Mutating an antibody Fv against a transcobalamin-like domain

The surface this antibody covers runs from a short acidic helix, through a strand, into a loop bearing a lysine and a methionine. It belongs to a transcobalamin-like C-terminal domain-containing protein from Exiguobacterium. All structures and binding effects here come from calculation rather than experiment.

Target sequence: MKKWLFAASIVLLAGCAEAKEEQQTASCDAEVKVSVVDHVKDKTLFDKDVCLNKEDTALDALEDTTLDVVKTGKGEMAYVTAVDGIREKSAGAGSGWVFGVNGKPGEVGAGSYELKKGDRLEWRFEKDAMAYFE

Starting Fv: VH: EVQLVESGGGLVQPGGSLRLSCAASEFNFSRYEKSWVRQAPGKGLEWVSVINKHGRTHYADSVKGRFTISRDSSKNTLYLQMNSLRAEDTAVYYCARGNEEGYSAYWGQGTLVTVSS VL: DIQMTQPPSPLFASVGDRVTITCRASQSIGFWVAWYQQKPGKAPKLLIYKASTLNSGVPSRFSGSGSETEFTLTISSLQPDDFATYYCQQTYIYPETFGQGTKVEIK

Computed backbone of the complex, before any changes:
Amino acid sequence: MKKWLFAASIVLLAGCAEAKEEQQTASCDAEVKVSVVDHVKDKTLFDKDVCLNKEDTALDALEDTTLDVVKTGKGEMAYVTAVDGIREKSAGAGSGWVFGVNGKPGEVGAGSYELKKGDRLEWRFEKDAMAYFE
Amino acid sequence: EVQLVESGGGLVQPGGSLRLSCAASEFNFSRYEKSWVRQAPGKGLEWVSVINKHGRTHYADSVKGRFTISRDSSKNTLYLQMNSLRAEDTAVYYCARGNEEGYSAYWGQGTLVTVSS
Amino acid sequence: DIQMTQPPSPLFASVGDRVTITCRASQSIGFWVAWYQQKPGKAPKLLIYKASTLNSGVPSRFSGSGSETEFTLTISSLQPDDFATYYCQQTYIYPETFGQGTKVEIK
Repeated sequence: MKKWLFAASIVLLAGCAEAKEEQQTASCDAEVKVSVVDHVKDKTLFDKDVCLNKEDTALDALEDTTLDVVKTGKGEMAYVTAVDGIREKSAGAGSGWVFGVNGKPGEVGAGSYELKKGDRLEWRFEKDAMAYFE
Repeated sequence: EVQLVESGGGLVQPGGSLRLSCAASEFNFSRYEKSWVRQAPGKGLEWVSVINKHGRTHYADSVKGRFTISRDSSKNTLYLQMNSLRAEDTAVYYCARGNEEGYSAYWGQGTLVTVSS
Repeated sequence: DIQMTQPPSPLFASVGDRVTITCRASQSIGFWVAWYQQKPGKAPKLLIYKASTLNSGVPSRFSGSGSETEFTLTISSLQPDDFATYYCQQTYIYPETFGQGTKVEIK
């Protein structure tokens, strides 16, 4: 298990891409392993441990990555339509983004699925998103 | 009760800059989606910008590249830095905070920005 | 950007009237619409979100309906306090654009 703990580090980080990691020494309610994979092209976009706040969801974890995320709607019913420019239906009408936790498909929307310490979250772009739930 | 107070409005010349502030009365201000909405005198509402709890920002096309939304969680304050101001930026600027579902349920009373020679 | 179109203002009405205000989206947006009331010199007040969900503290004479491209705010029996301007807003995708507003005026 890789840990992304930036303990009370005084190390000054230059550049905008590094700024969001400066809060790693604050309260970490849940350390979660997060992977984001394009299964159509067999490409890993993100594979790191993420420190989440209590009650953070599968969607919150995705939005805490460095990846570009496009969604529609709000809150618990928000829906992810693209990650890093990889849009739903771009690999056929049934293609889209899905998520699973600890090897099981998400049974509620990503904005409703609360993560727990030690969870393994996987976001996947699938050619047949409905087949993922089978 | 959530209270939002905007400040920093005023008269500024075209091409000038201004920074608006929105002070919040609650500890958890950083956990909510926050936005700026403006209203030109006698006109309707115009969505300007948003920052979410993850720090992601979005802008209306009319202000993109000139305005910057930011926050200071330690001060429970939302900011709007406005550069290269134009006459059409003249408006009352409201800050708004989303409820738990992200809808703008809490509003300040607004601060007037006038861009005129 | 998604445009939200409201019918021309003003809309004239009398106390007790059933008032409907429509809002049309330039593309399908599901149910992702909010409605606001605004009185002169005041901040907007959220009335309805998710097309039909009444915000806390809003009188039950207000209701919302519609989906996809056509949405309606209804005031079942107009009260003196309801003379105001009403805005729809799409909340489907950023930027979260408003309609131009519909002012309800006394007949």

HC and LC mark the antibody's heavy and light chains, each numbered sequentially. Every variant is built on the current lead and compared with it.

Variant 1. What does HC Gly102Leu do in CDR-H3? Prediction: it is strongly disfavored by the calculation. The glycine backbone hydrogen-bonds to target Lys74, whereas the leucine variant has no reliable docked position. A bulky side chain may crowd this approach or bend the loop.

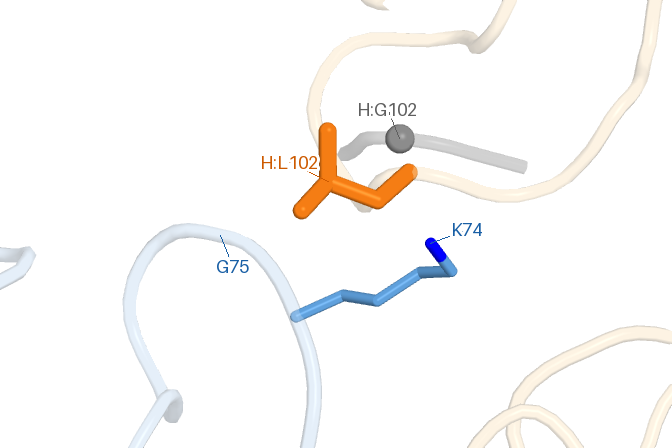
HC Gly102Leu overlaid on the earlier pose near target Lys74 and Gly75, with the old residue gray, the new one orange and the target blue. Here and below, any dashes link polar atoms that lie close in one sampled model; only those that persist from model to model count as bonds in the text.

Variant 2. How does LC Trp32His + Thr91Tyr fare? Prediction: it is far inferior by the score. Trp32 in CDR-L1 lies against target Gly73, Lys74 and Met77, and Thr91 in CDR-L3 rests on Lys74. The variant's placement is uncertain. Histidine offers less nonpolar surface and tyrosine needs more room, so either could be responsible.

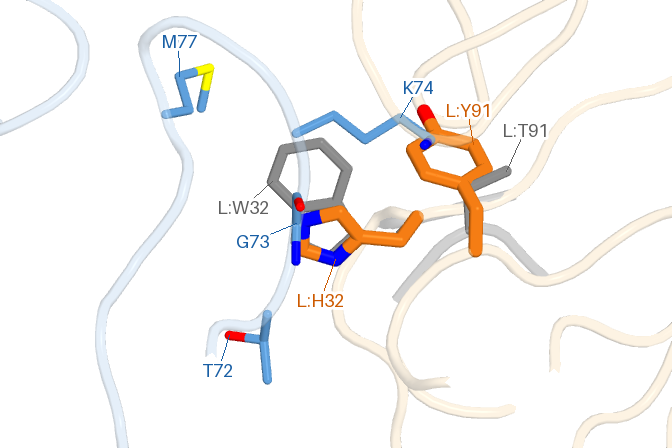
LC Trp32His + Thr91Tyr overlaid on the earlier pose beside target Gly73, Lys74 and Met77.

Variant 3. What follows from HC His54Lys + Tyr103Glu? Prediction: the pair binds more tightly and becomes the current lead. In CDR-H2, His54 hydrogen-bonded to target Asp60 and Asp64. Lys54 forms salt bridges with Asp56 and Asp64 while lying along Asp60, Glu63 and Asp64. Glu103 only grazes target Lys74, where the tyrosine packed, and LC Thr91 loosens its contact there too. Positive charge on an acidic patch is the likelier benefit, though neither mutation is tested alone.

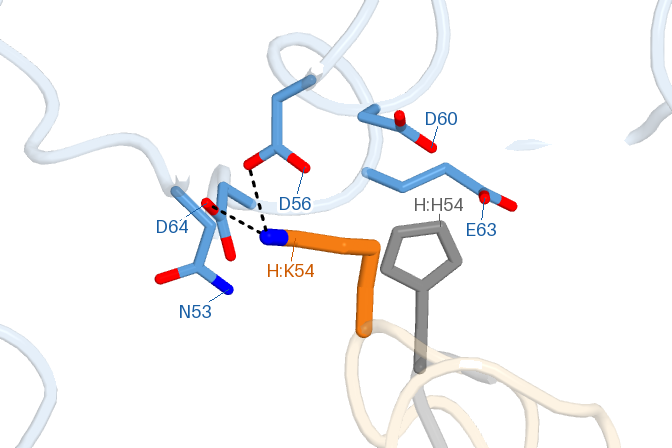
HC His54Lys with target Asp56, Asp60, Glu63 and Asp64.

Variant 4. What about LC Trp32Arg + Tyr92Ile? Prediction: the effect is strongly negative, and the complex cannot be modelled with confidence. Both aromatics lined the target loop, with Tyr92 resting on target Thr72 and sharing a backbone hydrogen bond with Gly73. Arginine would put positive charge near target Lys74, while a branched isoleucine might disturb that backbone pairing.

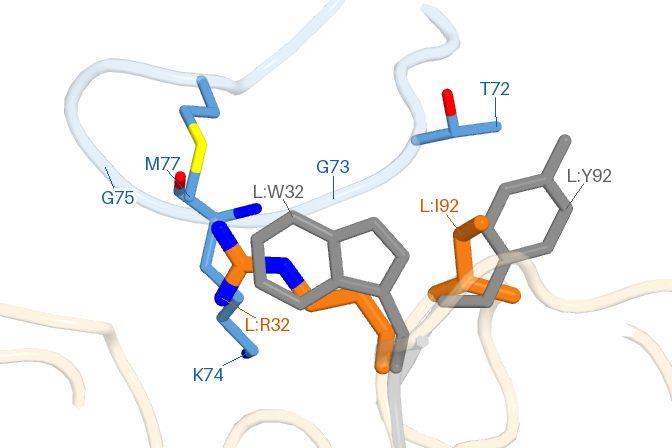
LC Trp32Arg + Tyr92Ile overlaid on the earlier pose near target Thr72, Gly73, Lys74 and Met77.

Variant 5. How does CDR-H2 respond to HC Lys53Asn + Arg56Leu? Prediction: the variant binds much more weakly. Lys53 forms a salt bridge with target Asp60, and Arg56 hydrogen-bonds to the backbone of target Glu63, Thr65 and Leu67. No dependable pose emerges without them, plausibly because asparagine lacks the charge and leucine's side chain cannot donate hydrogen bonds.

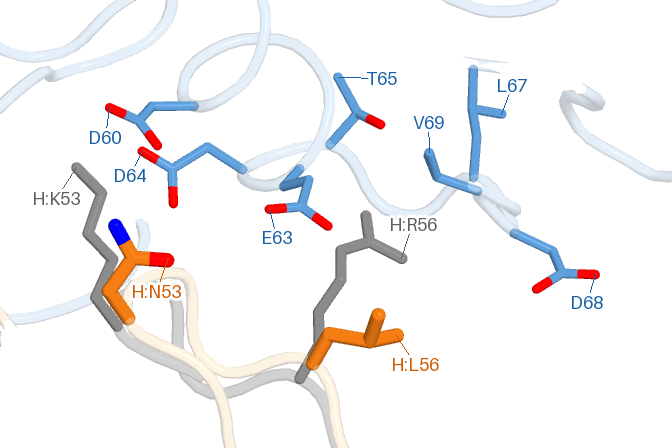
HC Lys53Asn + Arg56Leu overlaid on the earlier pose near target Asp60, Glu63, Thr65 and Leu67.

Variant 6. What comes of HC Lys54Gly + LC Phe31Ile + LC Trp32Phe? Prediction: the calculation heavily disfavors the trio and leaves its docking unresolved. Glycine removes the side chain that bridges target Asp56 and Asp64, while both LC mutations shrink residues touching target Met77. Their separate contributions cannot be read from this variant.

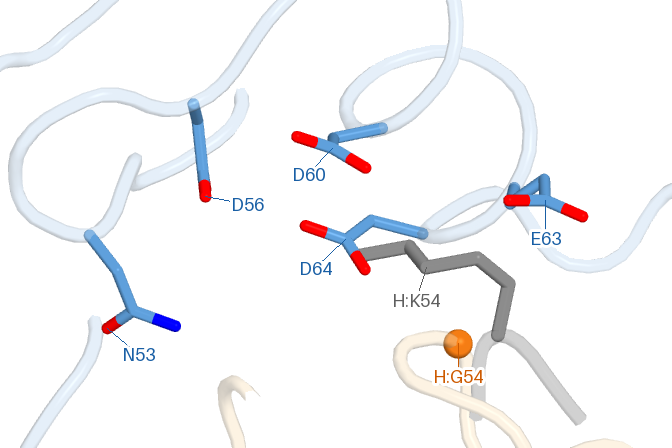
HC Lys54Gly with target Asp56, Asp60, Glu63 and Asp64.

Variant 7. What does HC Arg56Gln do alone? Prediction: the effect is large and negative, with no trustworthy binding geometry. Glutamine can donate hydrogen bonds, but it is shorter and neutral. Arginine's broad, charged tip probably suits the backbone oxygens of target Glu63, Thr65 and Leu67, just where the helix ends.

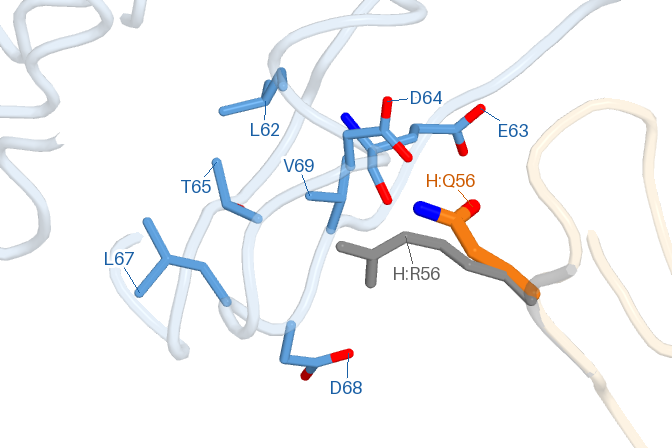
HC Arg56Gln overlaid on the earlier pose near target Glu63, Thr65 and Leu67.

Variant 8. And LC Phe31Ile by itself? Prediction: it is markedly inferior by the score. Phe31 sits against target Met77, and with isoleucine the model settles on no convincing arrangement. Methionine often packs well on aromatic faces, so greasiness alone may not suffice. This mutation could account for the result of variant 6.

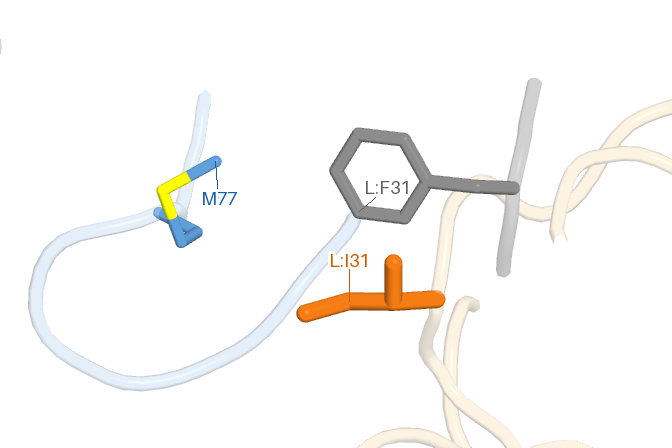
LC Phe31Ile beside target Met77.

Variant 9. Where does HC Glu103Tyr + LC Trp32Phe + LC Thr91Leu land? Prediction: it is superior by the score, and all three mutations carry forward. Phe32 keeps tryptophan's contacts with target Gly73, Lys74 and Met77. Leu91 packs on Lys74, which threonine only brushed in the preceding lead, and may suit the nonpolar stem of that lysine. The restored Tyr103 stays peripheral, and HC Glu101 now lies near the like-charged target Glu76. No single mutation can take the credit.

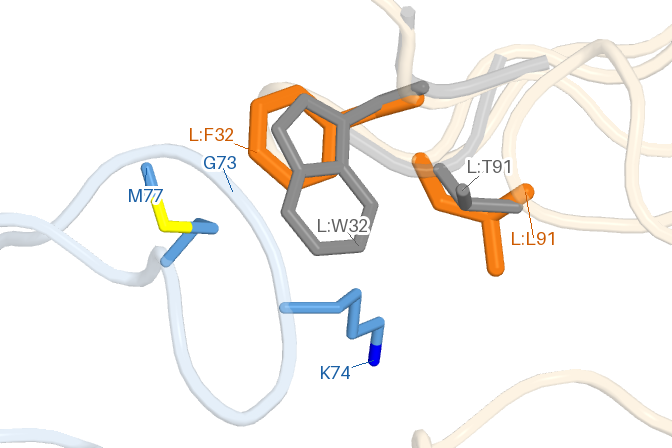
LC Trp32Phe + Thr91Leu near target Gly73, Lys74 and Met77, with the old binder overlaid on the new pose.

Variant 10. What is the effect of HC Gly55Ala + LC Tyr92His? Prediction: binding is far weaker, and the pose is uncertain. Gly55 has no persistent target contact, but a methyl group could strain the CDR-H2 turn between Lys54 and Arg56. Histidine, meanwhile, replaces the larger ring that rests on target Thr72. Either explanation is possible.

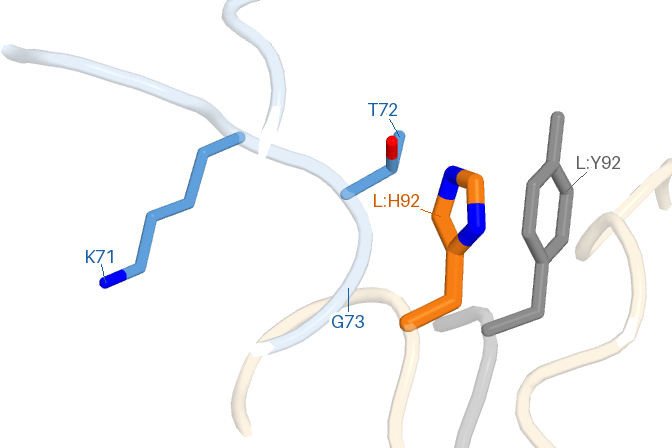
LC Tyr92His beside target Lys71, Thr72 and Gly73.

Variant 11. How does HC Arg56Asn + LC Ile93His compare? Prediction: it is sharply disfavored by the calculation, which finds no credible complex. Ile93 has no lasting hold on the target. Arg56, despite lying near the like-charged target Lys20, makes its backbone hydrogen bonds and packs on Glu63 and Val69. Losing it is the likelier cause, given variant 7.

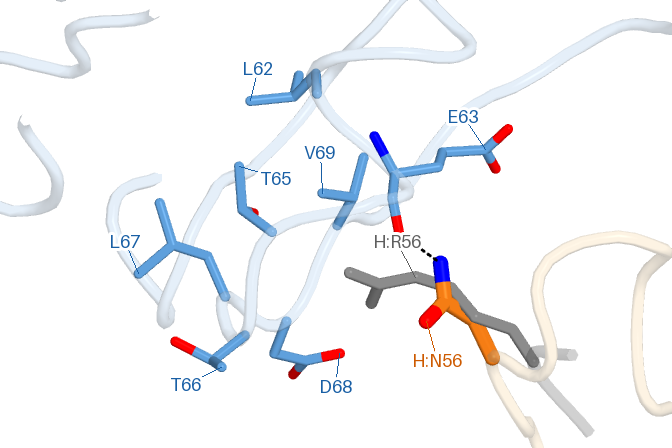
HC Arg56Asn with target Glu63, Thr65, Leu67 and Val69.

Variant 12. What happens with LC Tyr92Leu? Prediction: the effect is negative. Leucine keeps both the packing on target Thr72 and the backbone hydrogen bond with Gly73. HC Lys53 even gains a salt bridge with target Asp56 and packing on Asp60, so the contacts do not explain the decline.

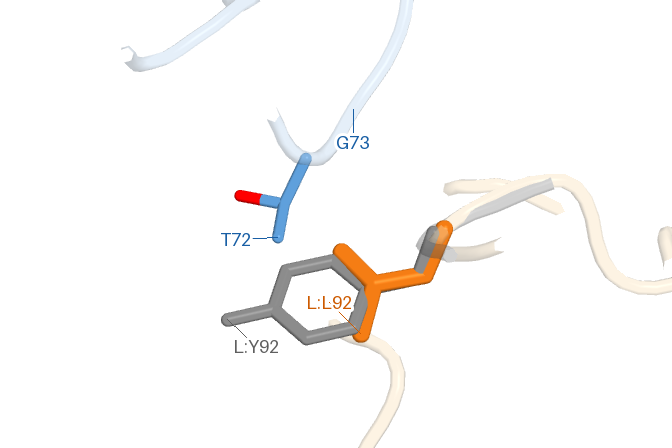
LC Tyr92Leu beside target Thr72 and Gly73.

Variant 13. What does LC Tyr94Pro do in CDR-L3? Prediction: it is favored by the calculation and takes over as the current lead. Tyrosine only skimmed target Lys74, and proline makes no steady contact at all. No new interaction accounts for the gain, though proline may stiffen the loop carrying Leu91, Tyr92 and Glu96.

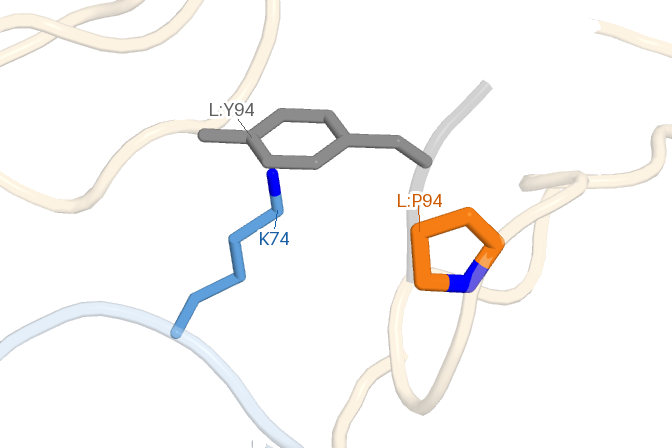
LC Tyr94Pro near target Lys74.

Variant 14. What about HC Arg31His + HC Arg56Gln + LC Ile93Leu? Prediction: the variant binds much more weakly, and its pose shifts. In CDR-H1, His31 loses arginine's salt bridge with target Glu55. Gln56 still hydrogen-bonds to the target backbone at Glu63 and Leu67, but trades Thr65 for Val69. Leu93 packs on target Thr72, which isoleucine hardly reached. Removing two positive charges from an acidic face probably outweighs that addition.

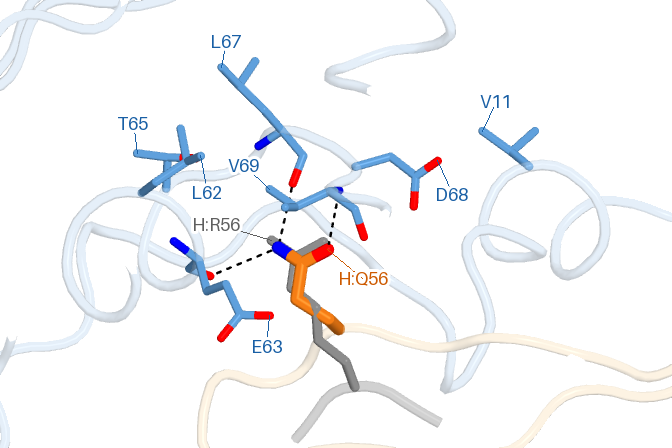
HC Arg56Gln with target Glu63, Thr65, Leu67 and Val69.

Variant 15. How does HC Thr57Ser + LC Tyr92Gln + LC Glu96Arg perform? Prediction: it is greatly inferior by the score and cannot be placed reliably. Thr57 has no consistent target contact, but Gln92 gives up the ring on target Thr72, and Arg96 replaces a salt bridge to target Lys74 with a like charge. Repulsion is a plausible cause, although it is not isolated.

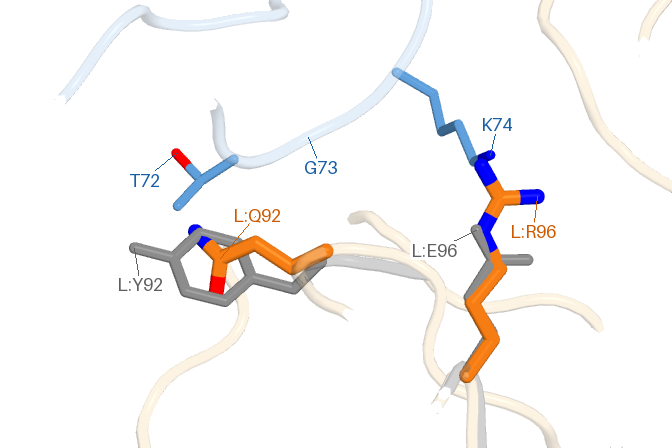
LC Tyr92Gln + Glu96Arg overlaid on the earlier pose near target Thr72, Gly73 and Lys74.

The best design overall is variant 13, which differs from the start by HC His54Lys + LC Trp32Phe + LC Thr91Leu + LC Tyr94Pro. It is far superior to the starting Fv by the score, and its interface is modelled with confidence.

Final Fv: VH: EVQLVESGGGLVQPGGSLRLSCAASEFNFSRYEKSWVRQAPGKGLEWVSVINKKGRTHYADSVKGRFTISRDSSKNTLYLQMNSLRAEDTAVYYCARGNEEGYSAYWGQGTLVTVSS VL: DIQMTQPPSPLFASVGDRVTITCRASQSIGFFVAWYQQKPGKAPKLLIYKASTLNSGVPSRFSGSGSETEFTLTISSLQPDDFATYYCQQLYIPPETFGQGTKVEIK

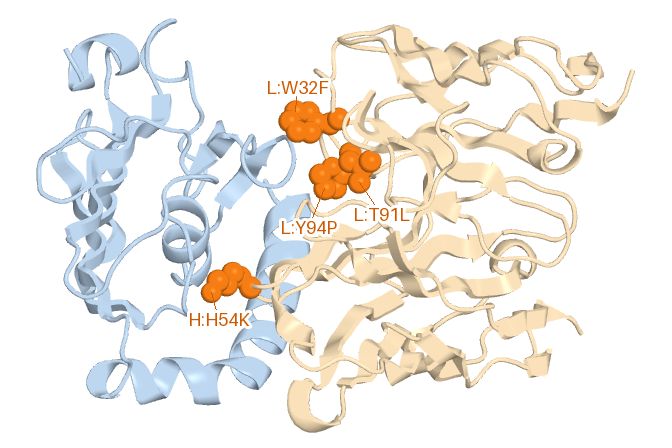
The final complex, with the target pale blue, the binder pale orange and side chains that differ from the start as orange spheres.

On the target's acidic face, the predictions favor long, positive side chains: HC Arg31 for Glu55, HC Lys53 for Asp60, and HC Lys54 for Asp56 and Asp64. HC Asn52 adds a hydrogen bond to target Glu63. At the helix end they favor HC Arg56, since every variant replacing it falls far behind.

Around target Lys74, they favor acids at HC Glu33 and LC Glu96, with nonpolar packing from LC Leu91 and Phe32. Aromatic rings are preferred at LC 31, against target Met77, and at LC 92, against target Thr72, while proline suits LC 94. The calculations argue against bulk at HC Gly102 and against removing those rings. More tentatively, since these mutations came in combinations, they discourage positive charge beside target Lys74 and stripping it from the HC residues that face the acidic patch.